Target, PX domain-containing protein from Ixodidae: MDNTTFLDVNVRNPIIHHVKGDTHTSYDISIETNNSSFTMPRSTVRRRFSEFISLKNLLKELQPSLTPPRLPSKTLLKRFDDKFIEERRSGLETFLRNVLTEPLYLSNKSLHLFIQTSLTMKEIEGVVKGTEGTYIPESKPPIVLALHDEVFDEVG

Starting minibinder: MLEEELIKILDELAKKGNPELYDELIEALQEASPKVTKEDFLEAVRIWEESDDDGPSVFVKLVFALFESEEEAKRFVELMKAAL

The two are predicted to dock like this:
């Protein structure tokens, strides 16, 4: 008997990565839930802003009758300003919370792979469009089960 | 090469957090290429905002497309280096 379900989603802990030619900020996505639709009741995955853009585009492609929530604005010259990073963090959190209220998005495998695995967006797209692979989340020893001929595992 | 160089400059300017940098960018752009307008710059920003890129790479390509010659691009990069 599941009389009370909850889903707690937080975007936290921005980190600036000083990679040559690709300096960027990434964020932790933390999930806590008793909803059996999620493979893991607790998880944390780190994502950069461009990966959120990719998710939004993939959700729009897979559910064309729906309009995904808005993402926060971009900036060239304030990318590392603390106020902007916090505004973006908050906006990304709101984006995910709104996406997770929509039943059609909740049934979408790409959303679950995005928030509970470290798969690249290319890998997620491949799984959703070309395979029916089974994936075990990273909170367990990394066993990546592939129903496609290719192995999913990349130490990331 | 010029694109990569400008990307590095923009990353460094972003790290400094200078709020006046858009005005400096527009001024340097118009000095390097006098026919480029503020509207051209704002259009490049808008197009970059709609792109998948969360860094300056797409913006740099859009700005270089505004130049009529490689000399204008070189001059712009030199002006931006001086702004560091």
């Amino acid at each position: 008997m599941d009389n009370t379900t909850f889903l707690d989603v937080n975007v936290r802990n921005p980190i600036i990565h000083h990679v040559k030619g690709d300096t960027h900020t990434s964020y932790d996505i933390s999930i806590e839930t008793n909803n059996s639709s999620f493979t893991m009741p607790r998880s944390t995955v780190r994502r950069r802003f461009s990966e959120f853009i990719s998710l939004k585009n993939l959700l729009k492609e897979l559910q064309p009758s729906l309009t995904p929530p808005r993402l926060p604005s971009k900036t060239l010259l304030k990318r590392f300003d603390d106020k902007f990073i916090e505004e973006r963090r908050s906006g990304l959190e709101t984006f995910l919370r709104n996406v997770l209220t929509e039943p059609l998005y909740l049934s979408n495998k790409s959303l679950h792979l995005f928030i509970q695995t470290s798969l690249t967006m290319k890998e997620i797209e491949g799984v959703v469009k070309g395979t029916e692979g089974t994936y075990i989340p990273e909170s367990k020893p990394p066993i990546v089960l592939a129903l496609h001929d290719e192995v999913f595992d990349e130490v990331g | 090469m010029l694109e990569e160089e400008l990307i590095k400059i923009l990353d460094e300017l972003a790290k400094k957090g200078n709020p006046e940098l858009y005005d400096e960018l527009i001024e340097a752009l118009q000095e390097a290429s006098p026919k480029v307008t503020k509207e051209d710059f704002l259009e490049a920003v808008r197009i970059w905002e709609e792109s998948d890129d969360d860094g300056p790479s797409v913006f740099v390509k859009l700005v270089f497309a505004l130049f009529e010659s490689e000399e204008e691009a070189k001059r712009f990069v030199e002006l931006m280096k001086a702004a560091l």

All structures and outcomes described here are computed predictions, and none has been tested by experiment.

## Round 1: Asp52→Thr

Binder Asp52 lies in a loop and has no assignable contacts, because the starting design cannot be placed reliably on the target. With Asp52→Thr, the starting design is predicted to be outperformed as a binder. Thr52 rests against target Ile53, whose nonpolar side chain probably suits threonine's methyl group better than a carboxylate. This variant becomes the working design.

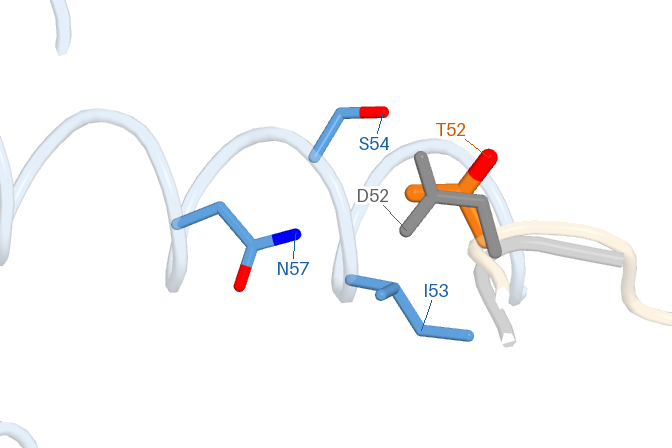
Asp52→Thr, with the old side chain in gray, the new one in orange, and target Ile53, Ser54 and Asn57 in blue. Each close-up shows one of several predicted models, with close polar atoms joined by dashes; the description keeps to bonds found in a majority of the models.

## Round 2: Asp53→Leu

The next binder loop residue, Asp53, makes a backbone hydrogen bond to target Lys74. The Asp53→Leu variant's predicted affinity falls sharply. No reliable binding mode remains, and the swap is dropped. Leucine could in principle make the same backbone bond, so aspartate may matter for the loop's shape or for its charge near the lysine.

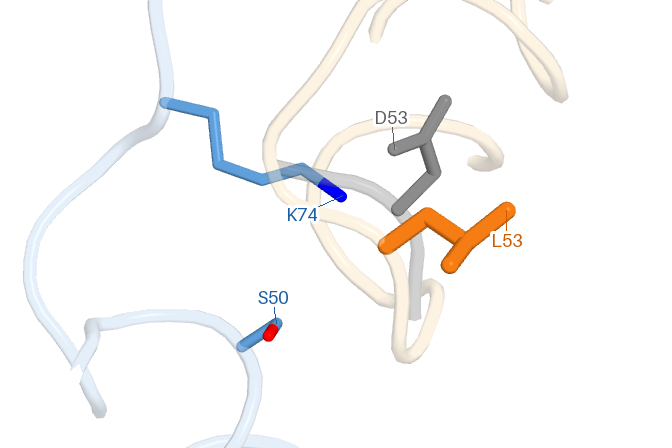
Asp53→Leu, with target Ser50 and Lys74.

## Round 3: Ala14→Gly/Asp53→Tyr

Binder Ala14, in helix 1, sits against target Leu77 and Phe80, while binder Asp53 bonds to target Lys74. Modelled affinity with Ala14→Gly/Asp53→Tyr appears far lower than that of the working design. The binder's placement becomes uncertain, and neither swap is kept. Glycine may cost packing and helix stability, and tyrosine may disturb the loop, but the effects cannot be separated.

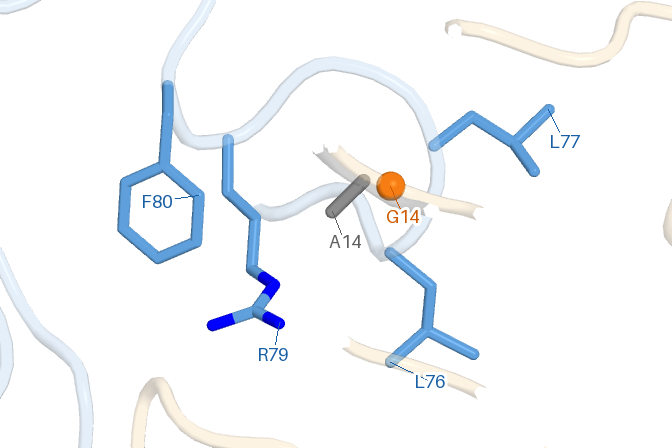
Ala14→Gly, with target Leu76, Leu77, Arg79 and Phe80.

## Round 4: Lys8→Glu

Lys8, in binder helix 1, has no consistent partner on the target. If Lys8→Glu is made, the variant is expected to bind better than the working design. Glu8 lies against target Lys20, and binder Asp11 gains contact with target Thr23. Replacing a positive charge with a negative one beside a lysine plausibly helps the helix settle. The swap is carried forward.

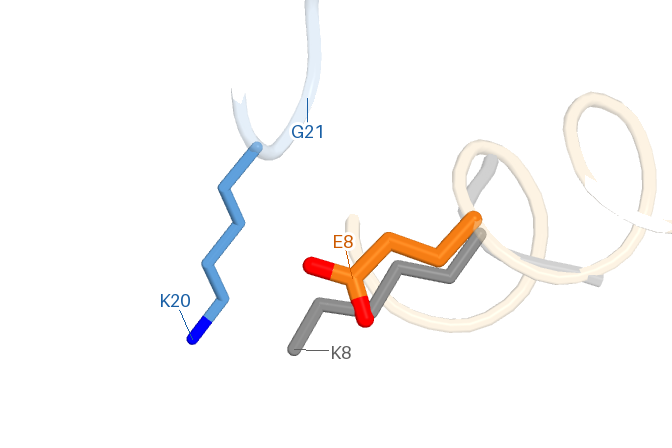
Lys8→Glu, with target Lys20 and Gly21.

## Round 5: Ile7→Val/Asp53→Leu

Binder Ile7, in helix 1, touches target Gly21, and binder Asp53 has its backbone bond to target Lys74. The computed affinity of the Ile7→Val/Asp53→Leu variant drops steeply. It yields no dependable complex and is set aside. Asp53→Leu did the same alone and probably suffices to explain the loss, so little is learned about valine.

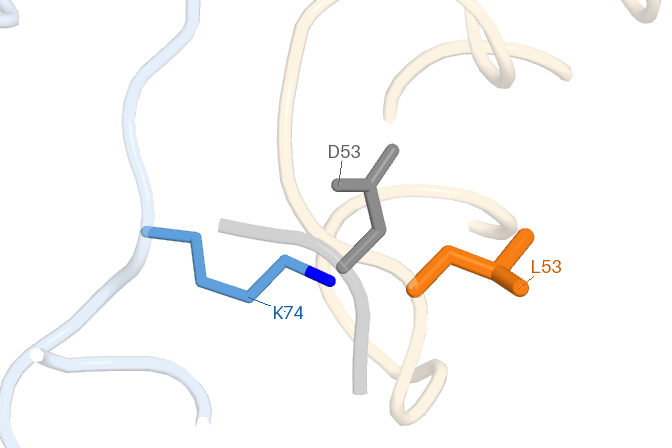
Asp53→Leu, with target Lys74.

## Round 6: Ala14→Arg

Ala14→Arg puts a long, charged side chain where a binder methyl group meets target Leu77 and Phe80. Compared with the working design, the variant seems to have much lower predicted affinity. It cannot be docked with confidence, and Ala14 stays. Arginine is probably too large for this spot and may also be repelled by target Arg79.

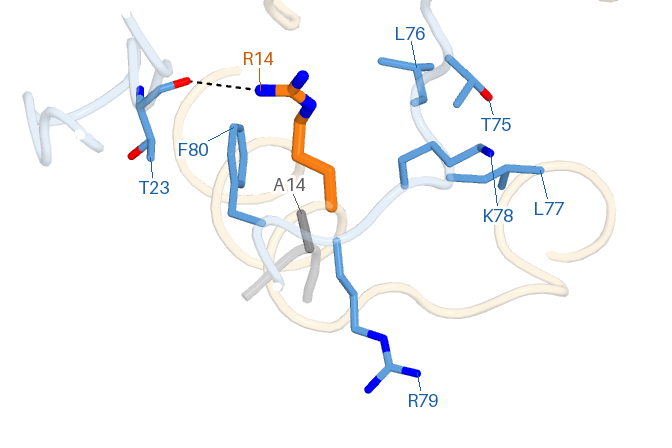
Ala14→Arg, with nearby target residues including Leu77, Arg79 and Phe80.

## Round 7: Asp11→Glu/Thr52→Asp

Binder Asp11, in helix 1, touches target Thr23 and forms a salt bridge with target Arg79, while binder Thr52 meets target Ile53. If Asp11→Glu/Thr52→Asp is made, the working design is predicted to remain by far the better binder. The variant lacks a reliable placement and is discarded. Undoing the first round's gain could account for this, leaving the effect of the longer glutamate unresolved.

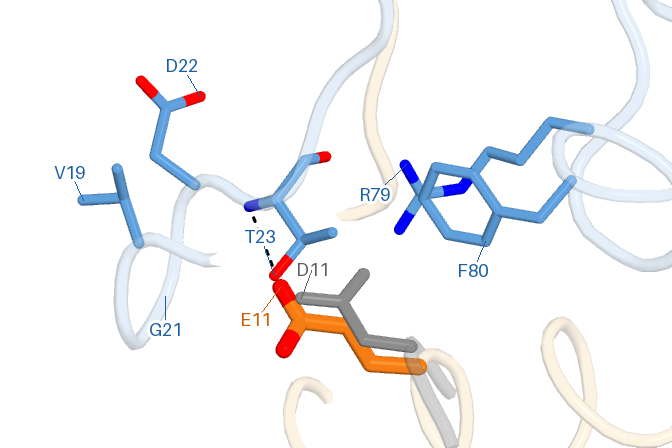
Asp11→Glu, with nearby target residues including Thr23, Arg79 and Phe80.

## Round 8: Leu13→Phe

Binder Leu13, in helix 1, only grazes target Leu77. The Leu13→Phe variant's predicted affinity is about unchanged. Phe13 makes equally slight contact, and binder Asp11 loses its packing against target Thr23. The position seems too peripheral for a larger ring to help, and Leu13 is retained.

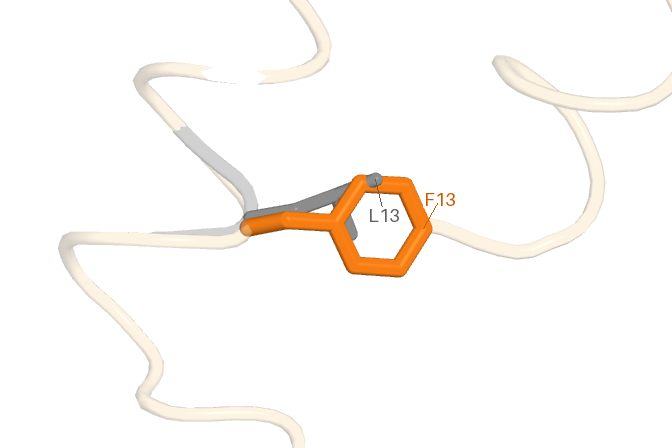
Leu13→Phe, with the old binder laid onto the new pose and no target residue close enough to draw.

## Round 9: Leu10→Gln

Binder Leu10, also in helix 1, lightly brushes target Leu77 and Arg79. With Leu10→Gln, modelled affinity appears far below that of the working design. No trustworthy binding mode is found, and the swap is rejected. Such light contacts do not explain the loss, although leucine may support the binder's own fold in a way that polar glutamine cannot.

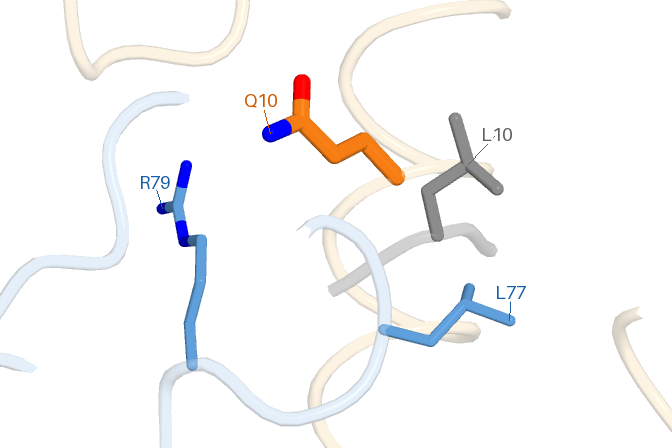
Leu10→Gln, with target Leu77 and Arg79.

## Round 10: Lys15→Leu

Binder Lys15, in helix 1, lies against target Thr23 and Phe80. With Lys15→Leu, the working design is predicted to be outperformed by a wide margin. Leu15 keeps both contacts and adds target His18, while binder Asp11 gains a hydrogen bond to the backbone of target Thr23. Leucine probably covers this partly aromatic patch without the cost of burying a charge. It joins the working design.

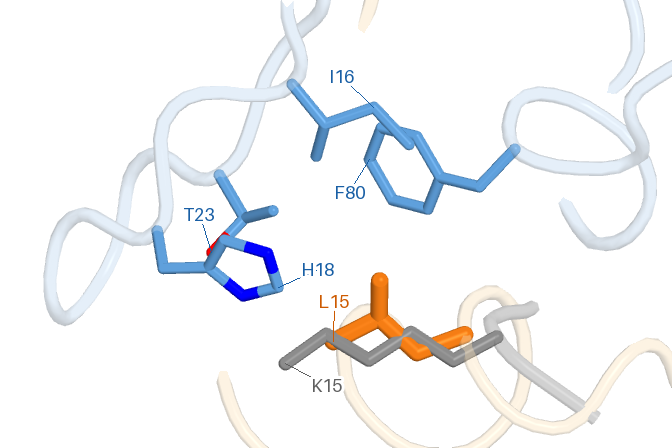
Lys15→Leu, with target Ile16, His18, Thr23 and Phe80.

## Round 11: Leu13→Phe

With Leu15 now in the binder, Leu13 still only skims target Leu77. The Leu13→Phe variant's computed affinity holds roughly level. The ring remains at the margin of that target leucine, and although binder Tyr22 now leans on it, the added contact brings no evident benefit. Leu13 again stays.

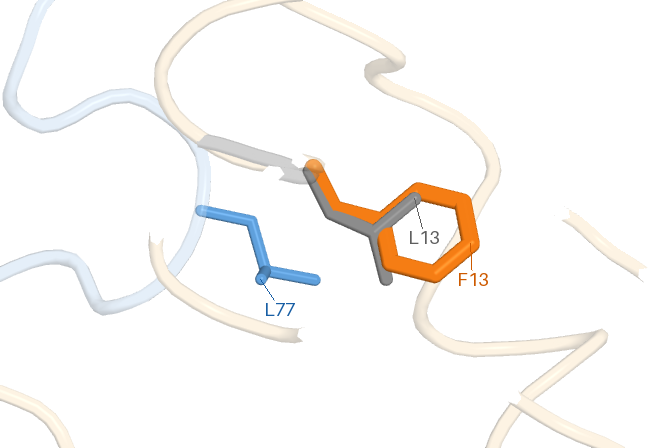
Leu13→Phe, with target Leu77.

## Round 12: Ala14→Asp/Leu15→Lys

Binder Ala14 now contacts target Leu77, Arg79 and Phe80, and its neighbour Leu15 covers target His18, Thr23 and Phe80. The Ala14→Asp/Leu15→Lys variant seems, in the prediction, to bind far more weakly than the working design.

Asp14 touches target Lys78, Arg79 and Phe80, hydrogen-bonds to the backbone of the first two, and forms a salt bridge with Arg79. However, binder Lys15 finds no lasting contact, and binder Asp11 loses its bond and packing to target Thr23. The new polar contacts apparently do not repay these losses, though neither swap is isolated here. Both are dropped.

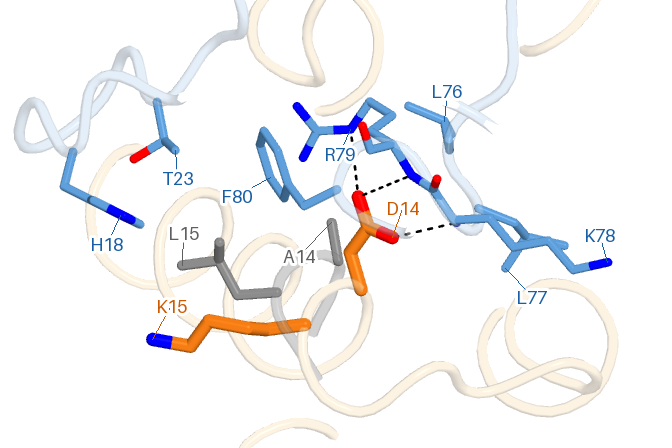
Ala14→Asp/Leu15→Lys, with target residues including His18, Thr23, Lys78, Arg79 and Phe80.

## Round 13: Tyr22→Ala/Leu62→Ile

Binder Tyr22, in helix 2, just reaches target Leu76, and binder Leu62, in helix 4, has no persistent target contact. If Tyr22→Ala/Leu62→Ile is made, the variant is expected to surpass the working design as a binder.

Ala22 grazes target Leu77, and Ile62 still has no steady partner. Binder Leu25 gains packing against target Leu77, while binder Ala14 loses contact with target Arg79. Removing the bulky ring may let helix 2 fit more closely, but isoleucine could also contribute through the fold. The swaps are carried forward together.

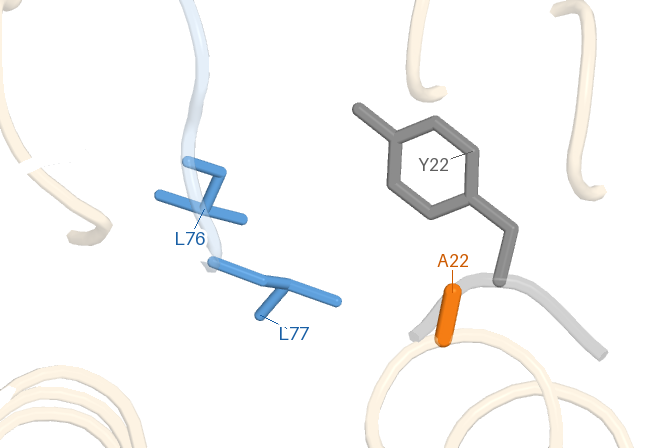
Tyr22→Ala, with target Leu76 and Leu77.

## Round 14: Leu21→Gln/Glu49→Trp

Binder Leu21, in helix 2, rests on target Leu77, and binder Glu49, in helix 3, makes a backbone hydrogen bond to target Lys74. The Leu21→Gln/Glu49→Trp variant's predicted affinity decreases greatly. The binder shifts, with Gln21 scarcely reaching the target leucine and Trp49 lying against the lysine without the bond. Either weaker nonpolar packing or the missing bond could be responsible, and neither swap is kept.

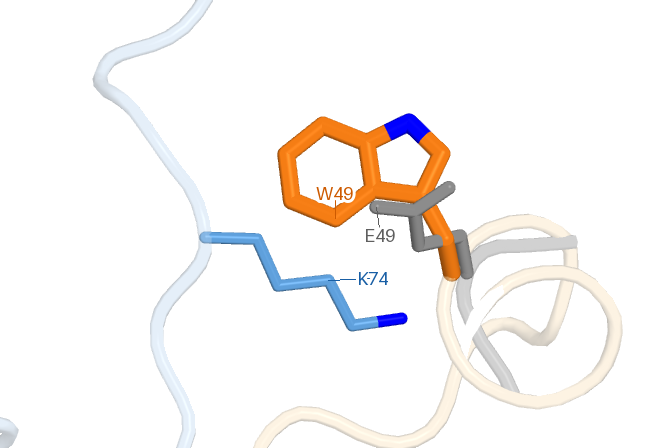
Glu49→Trp, with target Lys74 and the old binder laid onto the new pose.

## Round 15: Pro56→Asp

Binder Pro56, in helix 4, sits against target Leu76. Relative to the working design, computed affinity with Pro56→Asp appears much lower. Asp56 forms a salt bridge with target Arg79, but the binder moves and its Glu49 loses the backbone bond to target Lys74. Proline likely supplies nonpolar packing and rigidity that a charge pair cannot replace, and it is retained.

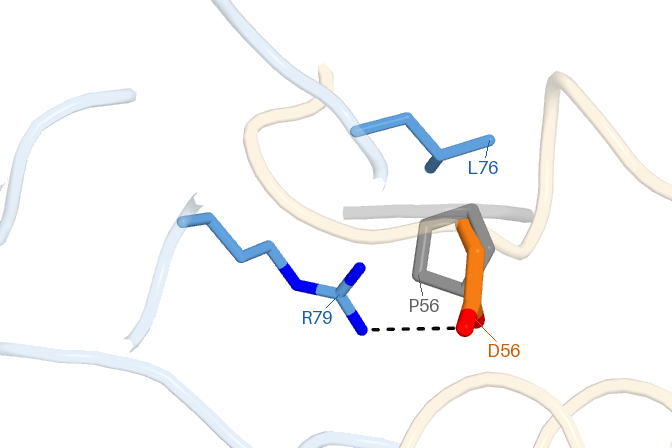
Pro56→Asp, with target Leu76 and Arg79.

## Round 16: Phe59→Leu

Binder Phe59, a turn further along helix 4, also presses on target Leu76. If Phe59→Leu is made, the working design is predicted to remain the better binder. Leu59 makes only glancing contact there, and the binder changes position. The smaller side chain probably lacks the ring's reach, and Phe59 stays.

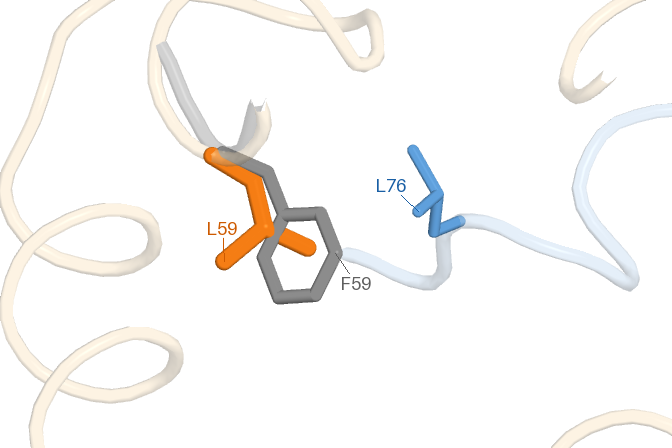
Phe59→Leu, with target Leu76.

## The final design and what the target favors

The best design overall is that of round 13. It carries Lys8→Glu/Lys15→Leu/Tyr22→Ala/Asp52→Thr/Leu62→Ile, has a confidently modelled interface, and is predicted to bind far better than the start.

Final sequence: MLEEELIEILDELALKGNPELADELIEALQEASPKVTKEDFLEAVRIWEESTDDGPSVFVKIVFALFESEEEAKRFVELMKAAL

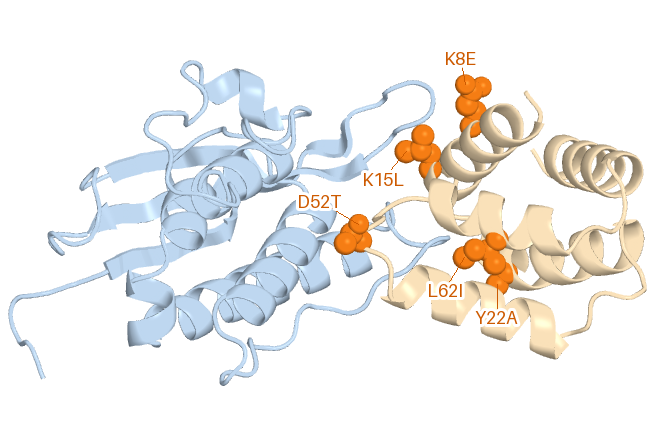
The final complex, with the target in pale blue, the binder in pale orange, and side chains that differ from the start as orange spheres.

The predictions favor nonpolar cover for target Leu76, Leu77 and Phe80. Binder Trp48, Pro56 and Phe59 meet the first, and Ala14, Leu21 and Leu25 meet the second. The third is best served by a small alanine at binder position 14 beside a leucine at 15. Alanine at 22 and isoleucine at 62 are supported only as a pair.

Around this patch, the models favor acidic binder residues facing basic target ones: Glu8 by Lys20, Asp11 with Arg79, and Asp54 with Arg48. Binder Trp48, Glu49, Ser51 and Asp53 hold target Lys74 through backbone hydrogen bonds, while binder Thr52 meets target Ile53 and binder Asp54 bonds to target Ser50. Of these binder positions, 25, 48, 51 and 54 are never varied, so their preferences are inferred from contacts alone.

The predictions disfavor leucine at binder position 53, arginine at 14, glutamine at 10, aspartate at 52 or 56, and leucine in place of the ring at 59, while extra bulk at 13 offers nothing. They also disfavor gaining a salt bridge at the expense of established packing.